# Side-chain swaps in a minibinder against a PucR helix-turn-helix protein

The target was a PucR C-terminal helix-turn-helix domain-containing protein from Mycobacteriaceae, possibly a single domain of it.

Target sequence: MENTDGSHSGLAEYRAVRDFSPWLSMSPDAAAAVVDQLLGPLQRYDAERGSELLRSLQTYLEQDRSVARAAHALAIHPHTLRYRLDRVADLTGKDLTHTRDVAEFWWAIQALRLPP

Starting minibinder, 94 residues: NDKDEKIEETIEKIIFVLEMAKEYFREAILFLEIAKDAYEYVKNTEDMDPEEREEILKEIEEDMKQVIKNAKEHYKFFKKKLERYFKELEELLQ

Modelled complex:
Amino acid sequence: MENTDGSHSGLAEYRAVRDFSPWLSMSPDAAAAVVDQLLGPLQRYDAERGSELLRSLQTYLEQDRSVARAAHALAIHPHTLRYRLDRVADLTGKDLTHTRDVAEFWWAIQALRLPP
Amino acid sequence: NDKDEKIEETIEKIIFVLEMAKEYFREAILFLEIAKDAYEYVKNTEDMDPEEREEILKEIEEDMKQVIKNAKEHYKFFKKKLERYFKELEELLQ
């Protein structure tokens, strides 16, 4: 047990990999349902308001969560992007500073982009 | 022309799905390798409480079974999408 305590143990590594790969624990149908639950609020808000929350979130994640690079890619001011990301967090109940929430958003956006 | 744009779009769909499938199965392989190593480590740890050891082994085993089941379903899912796109591309190229 001595060399299995702490961050280097095989059991700890196993549990970390499990926690960062949520899509491995879901079927494609279950994953589609999670995508609808997670991203549906953003899609509806964008449709109702003519806003770009989902595109803004996608660009932010594609730019490695750089507000400056994502705002530039979207041709908007960084303050506008920060406002949109706050709305994303409010509408989804997620926290974009948490790695697990970011990973969930990333996989959900990739699944949503799958062509029919 | 419009046909050339459609061909390019179909190729982009194929590439996107292949890249997603590649990443999915790479993660599944990594998980199974690490799970196997963790299972063998715990199985061979004699100074661990026996009830704790058995509980951890069962946890790892159930997780591996679930990942394998989901990997099979994802393989079918990706295959079905790719078969459709390949057919679309074949029709555009004739």

In the starting model, two binder helices lay across an extended, largely helical site. At one end, the target presented Tyr14 among Leu11, Val17, Arg15 and Arg18. Its Leu24 to Pro28 segment formed the middle, and its C-terminal stretch from Trp107 to Pro116 completed the surface.

Nothing was measured experimentally, so all structures and binding effects are computational predictions. Each mutant was made from, and compared with, the best design so far, called the baseline.

## 1. Y24E and E73A

Together, Y24E and E73A were predicted to be severely damaging. Binder Tyr24, on the first helix, had rested against target Leu24, and binder Glu73, on the second, against target Pro28. The mutant could not be placed reliably on the target. Putting a carboxylate beside leucine may have been costly, but the effects of the two swaps could not be separated, and neither was kept.

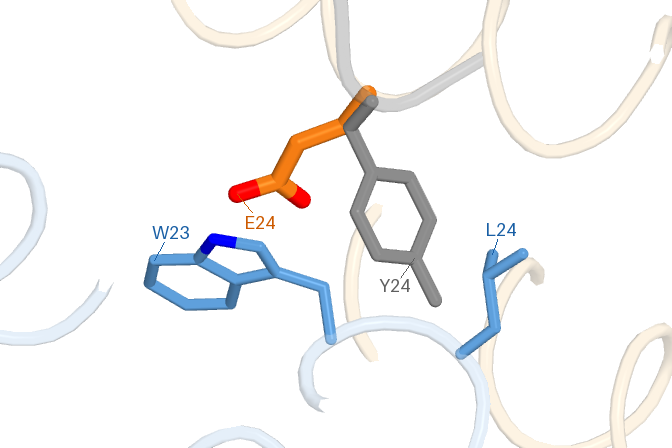
The Y24E swap near target Trp23 and Leu24, with the old side chain gray, the new one orange and target residues blue. These views use one predicted model apiece and draw its polar contacts as dashes; a bond that most other predictions lack is treated as absent in the text.

## 2. E27P

E27P was expected to hurt binding greatly and was discarded. Binder Glu27 had lain against target Leu24, whereas the mutant had no dependable binding arrangement. Proline lacks the amide hydrogen needed for helical hydrogen bonding, so it plausibly distorted the first helix.

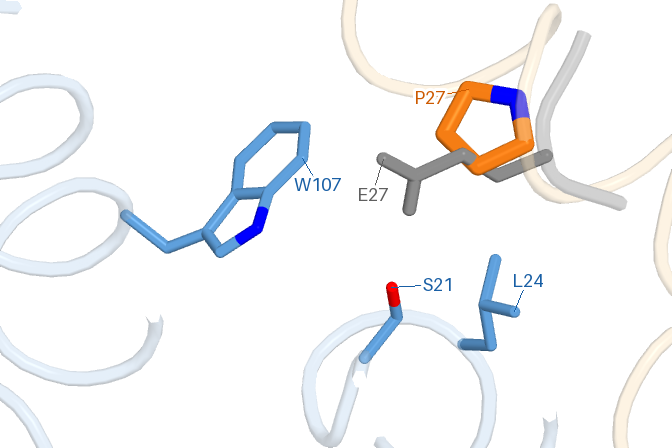
The E27P swap with target Ser21, Leu24 and Trp107.

## 3. D47E

D47E was predicted to be tolerated, leaving the baseline unchanged. Neither acid at this binder loop position touched the target consistently, which probably explains the indifference. Elsewhere, binder Tyr24 gained contact with target Trp23, while binder Met20 lost contact with target Gln110.

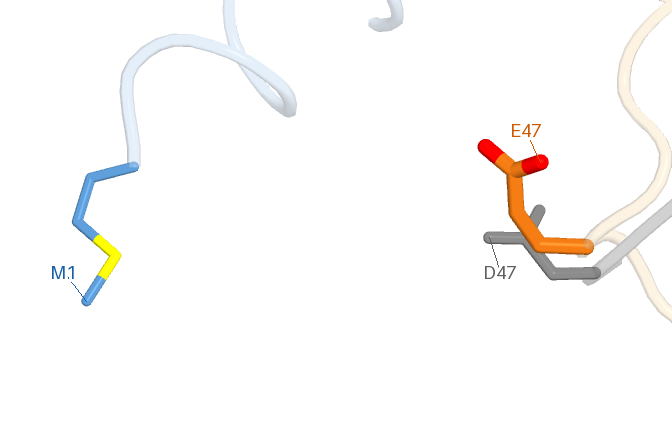
The D47E swap with target Met1.

## 4. I34V and I56K

The pairing of I34V and I56K was expected neither to help nor to hurt, and was not retained. Binder Val34 reached the same target residues as isoleucine: Glu13, Tyr14 and Val17. At binder position 56, lysine gave up packing against target Leu11 and brought a positive charge near target Arg15. New contacts from binder Tyr24, Leu30 and Ala38 to target Trp23, Val17 and Leu11, respectively, may have offset that cost.

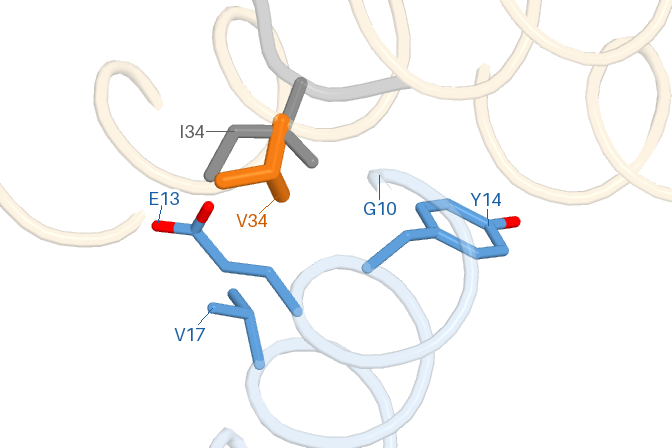
The I34V swap with target Gly10, Glu13, Tyr14 and Val17.

## 5. Y41E

Y41E was predicted to be advantageous, and this mutant became the baseline. Binder Tyr41, late in the first helix, had made no lasting contact, but glutamate formed a hydrogen bond to the backbone of target Gly10. Amide groups near the start of a helix often lack partners, so a carboxylate may have been well suited to this part of the target.

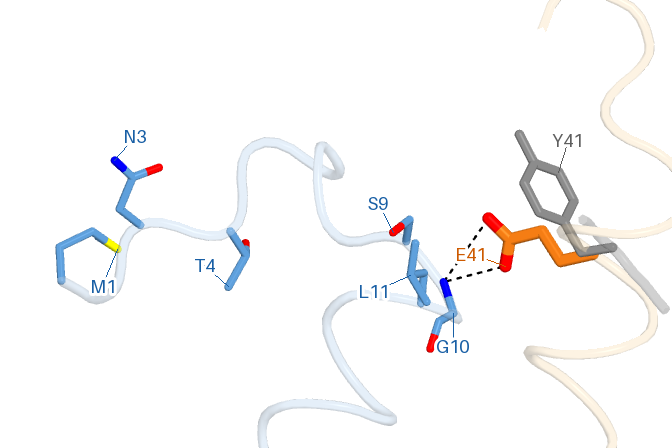
The Y41E swap with target residues including Ser9, Gly10 and Leu11.

## 6. M20L

Binding was expected to change little with M20L, so methionine stayed. Binder Met20 had nestled against target Gln110, Ala111 and Leu114. Leucine kept the last of these and traded the others for target Trp107, apparently an even exchange between similarly sized hydrophobic side chains.

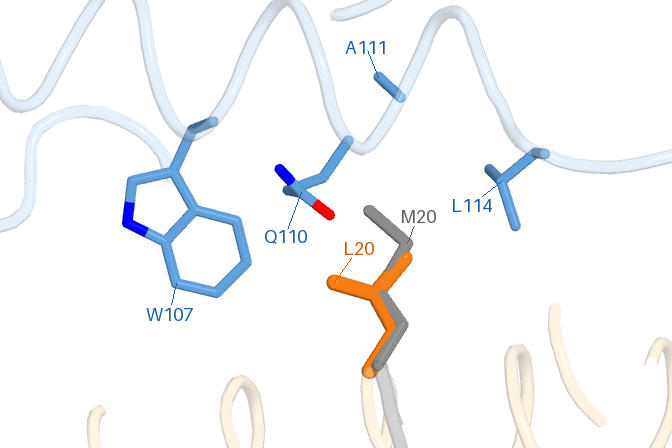
The M20L swap with target Trp107, Gln110, Ala111 and Leu114.

## 7. F16E

F16E was predicted to be tolerated, without a gain that would carry it forward. Binder Phe16 had covered target Arg113, Leu114 and Pro115, while glutamate reached only the proline. The neighbouring binder Val17 picked up contacts with target Leu114 and Pro115, perhaps compensating for the missing ring.

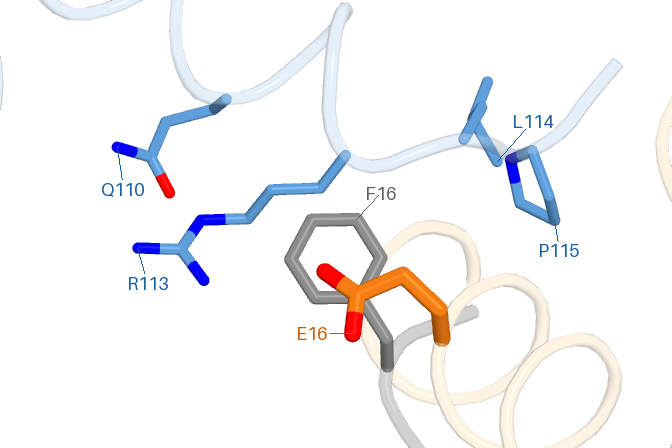
The F16E swap with target Gln110, Arg113, Leu114 and Pro115.

## 8. R84L

R84L was predicted to be highly damaging, and arginine was retained. From the second helix, binder Arg84 had hydrogen-bonded to the backbone of target Pro116. No credible complex emerged for the mutant. A leucine side chain offers neither a donor nor a positive charge, suggesting that this end of the target depended on a polar partner.

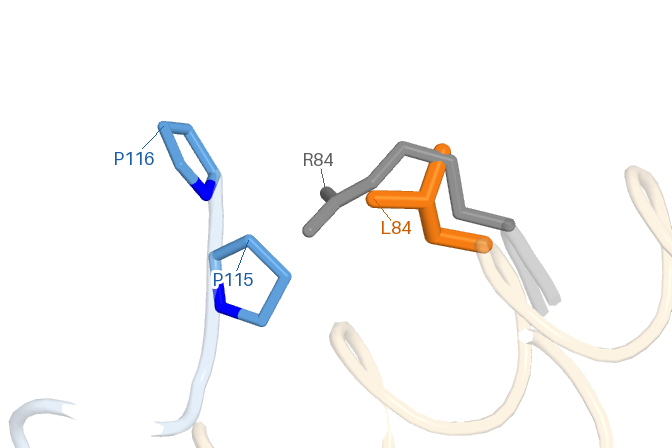
The R84L swap with target Pro115 and Pro116.

## 9. A38N

The A38N swap was expected to hurt and was dropped. Binder Ala38 had sat against target Tyr14. Asparagine preserved that contact, touched target Gly10 and hydrogen-bonded to the backbone of target Leu11. However, binder Glu41 lost its bond to target Gly10, and binder Phe31 and Ile34 parted from target Val17 and Glu13, respectively. The larger side chain seemed to make its contacts at its neighbours' expense.

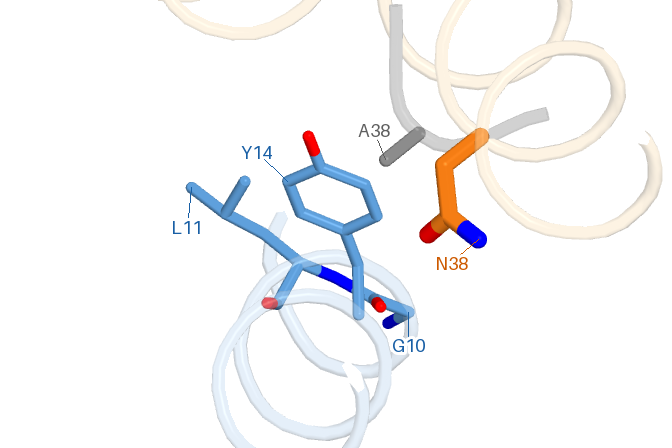
The A38N swap with target Gly10, Leu11 and Tyr14.

## 10. I60V and N70L

Combining I60V with N70L was expected to hurt severely, so the baseline stood. Binder Ile60 had pressed against target Tyr14. Binder Asn70 had touched target Met26 and hydrogen-bonded to the backbone of target Leu24 and Ser25. The mutant's position on the target was too uncertain to interpret, and either swap, or both, could have been responsible.

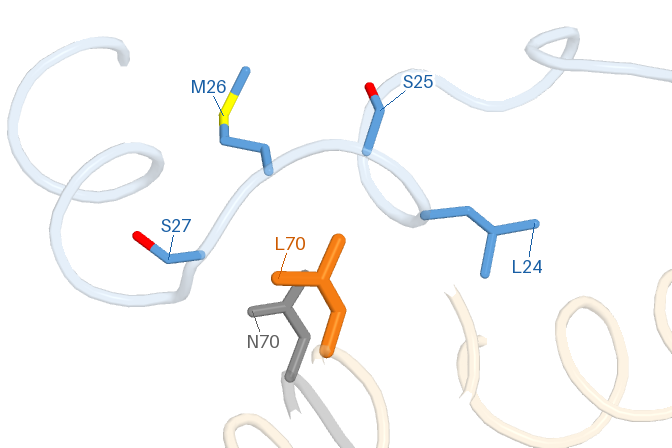
The N70L swap with target Leu24, Ser25, Met26 and Ser27.

## 11. E23D

E23D was predicted to be neutral and was not adopted. Binder Glu23 had only grazed target Trp107, and the shorter aspartate made no persistent contact. So marginal an interaction had probably contributed little.

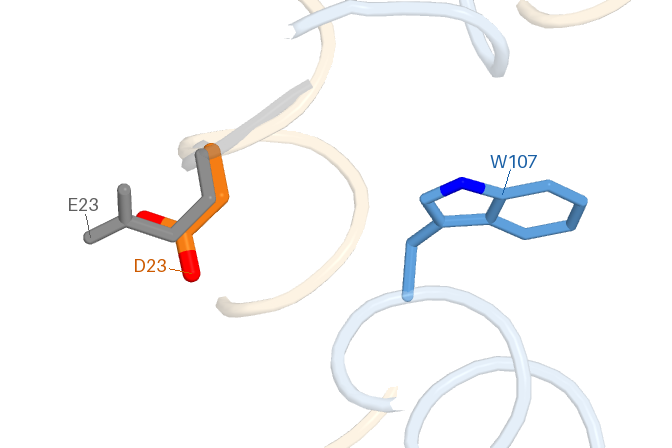
The E23D swap with target Trp107.

## 12. E27H

The E27H swap was predicted to be tolerated, and the baseline again remained. Both glutamate and histidine at this binder position lay against target Leu24 and Trp107, suggesting that the contact did not require a negative charge.

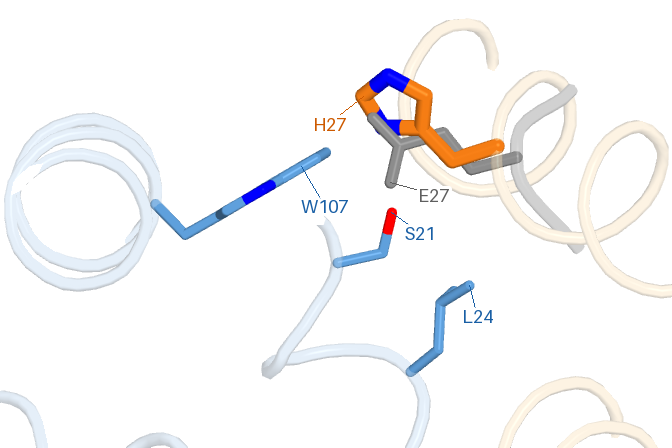
The E27H swap with target Ser21, Leu24 and Trp107.

## 13. E41T

E41T was predicted to be damaging, so glutamate was kept. Binder Thr41 touched target Ser7 but lacked the hydrogen bond to the backbone of target Gly10. Since tyrosine had also lacked that bond and fared worse, glutamate's combination of reach and charge probably mattered here.

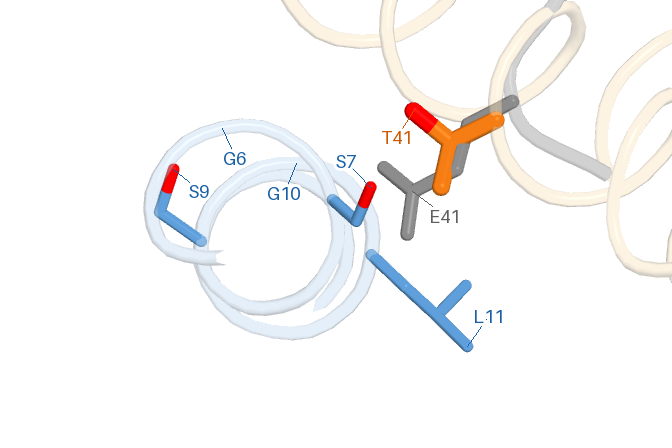
The E41T swap with target Gly6, Ser7, Ser9, Gly10 and Leu11.

## 14. M20F

M20F was expected to help, and it joined Y41E in the baseline. Like methionine, binder Phe20 met target Gln110, Ala111 and Leu114. Elsewhere, binder Val17 gained contact with target Pro115, and binder Lys81 lost contact with target Leu114. These contacts alone did not explain the benefit, although a broad, rigid ring may have filled the patch better than methionine or leucine.

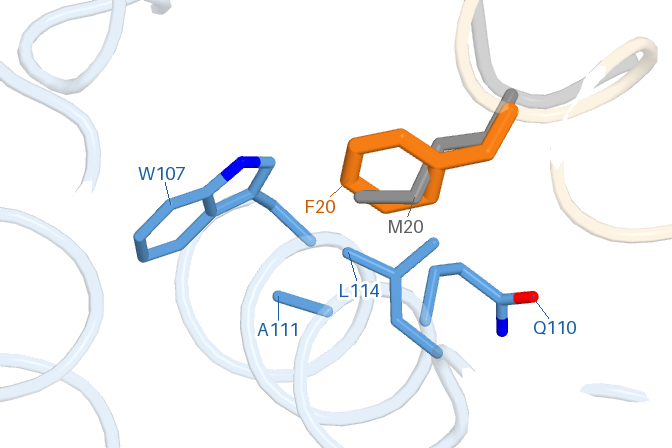
The M20F swap with target Trp107, Gln110, Ala111 and Leu114.

## 15. A38G and H74W

Jointly, A38G and H74W were predicted to be tolerated but no better, and neither was carried forward. Binder Gly38 lost alanine's contact with target Tyr14 and merely brushed target Gly10 and Leu11. Binder Trp74 kept histidine's contacts with target Ser27 and Pro28, reached target Ala31 and hydrogen-bonded to the backbone of target Met26. Meanwhile, binder Asn70 lost its bond to the backbone of target Ser27. The gains and losses may have cancelled.

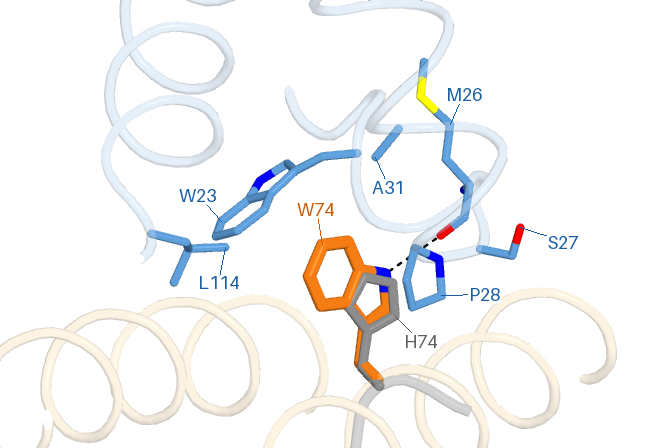
The H74W swap with target residues including Met26, Ser27, Pro28 and Ala31.

## 16. E27V and N70Y

The combination of E27V and N70Y was predicted to be advantageous, and both entered the baseline. In the preceding baseline, binder Glu27 had hydrogen-bonded to target Trp23, whereas valine only skimmed target Ser21 and Leu24. Binder Tyr70 replaced asparagine's hydrogen bonds to the backbone of target Leu24, Ser25 and Ser27 with packing across target Ser25, Met26 and Ser27. Binder Glu73 also lost contact with target Pro28.

Asparagine's bonds were therefore dispensable in this setting. An aromatic ring may have covered the segment in a way leucine could not, but neither swap at position 70 was tested alone, so the credit remained with the pair.

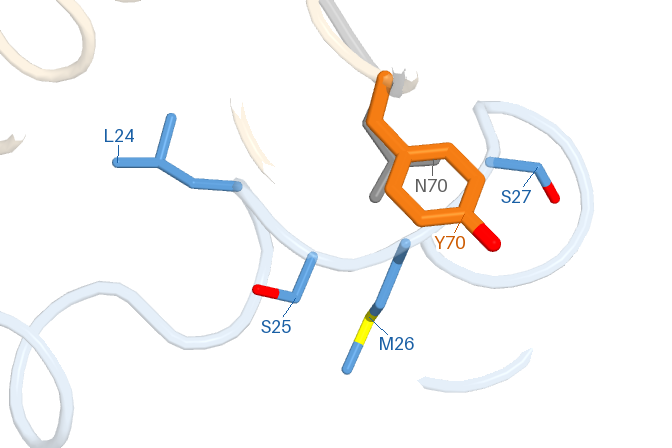
The N70Y swap with target Leu24, Ser25, Met26 and Ser27.

## The resulting design and the target's preferences

The best design was mutant 16, which carried M20F, E27V, Y41E and N70Y. It was predicted to be far better than the starting binder, and its interface was modelled with confidence.

Final sequence: NDKDEKIEETIEKIIFVLEFAKEYFRVAILFLEIAKDAYEEVKNTEDMDPEEREEILKEIEEDMKQVIKYAKEHYKFFKKKLERYFKELEELLQ

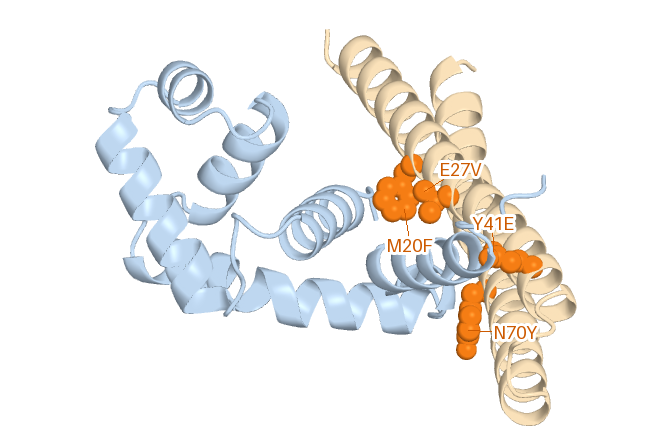
The whole final complex, with the target pale blue, the binder pale orange and side chains that differ from the start as orange spheres.

Around target Tyr14, the predictions favored a hydrophobic cradle of binder Phe31, Ile34, Ala35, Ala38 and Ile60, with position 38 kept small. Acids bordered it: binder Glu41 bonded to the backbone of target Ser7 and Gly10, while binder Glu59 and Asp63, neither of them varied, paired with target Arg18.

In the middle, the favored design laid binder Tyr24 against target Trp23 and Leu24, and binder Tyr70 across target Ser25 to Ser27. Toward the target's C-terminus, the predictions preferred phenylalanine at binder position 20 and arginine at 84, which joined binder Lys81 and Tyr85 in bonding to the backbone of target Pro115 and Pro116.

Binder positions 16, 23 and 47 accepted the swaps tried, and position 27 needed no acid. The predictions argued against proline at binder position 27, asparagine at 38, threonine at 41 and leucine at 84, as well as the pairs Y24E with E73A and I60V with N70L. Overall, they favored aromatic cover on exposed target surfaces and long, charged side chains reaching the backbone at either end of the site.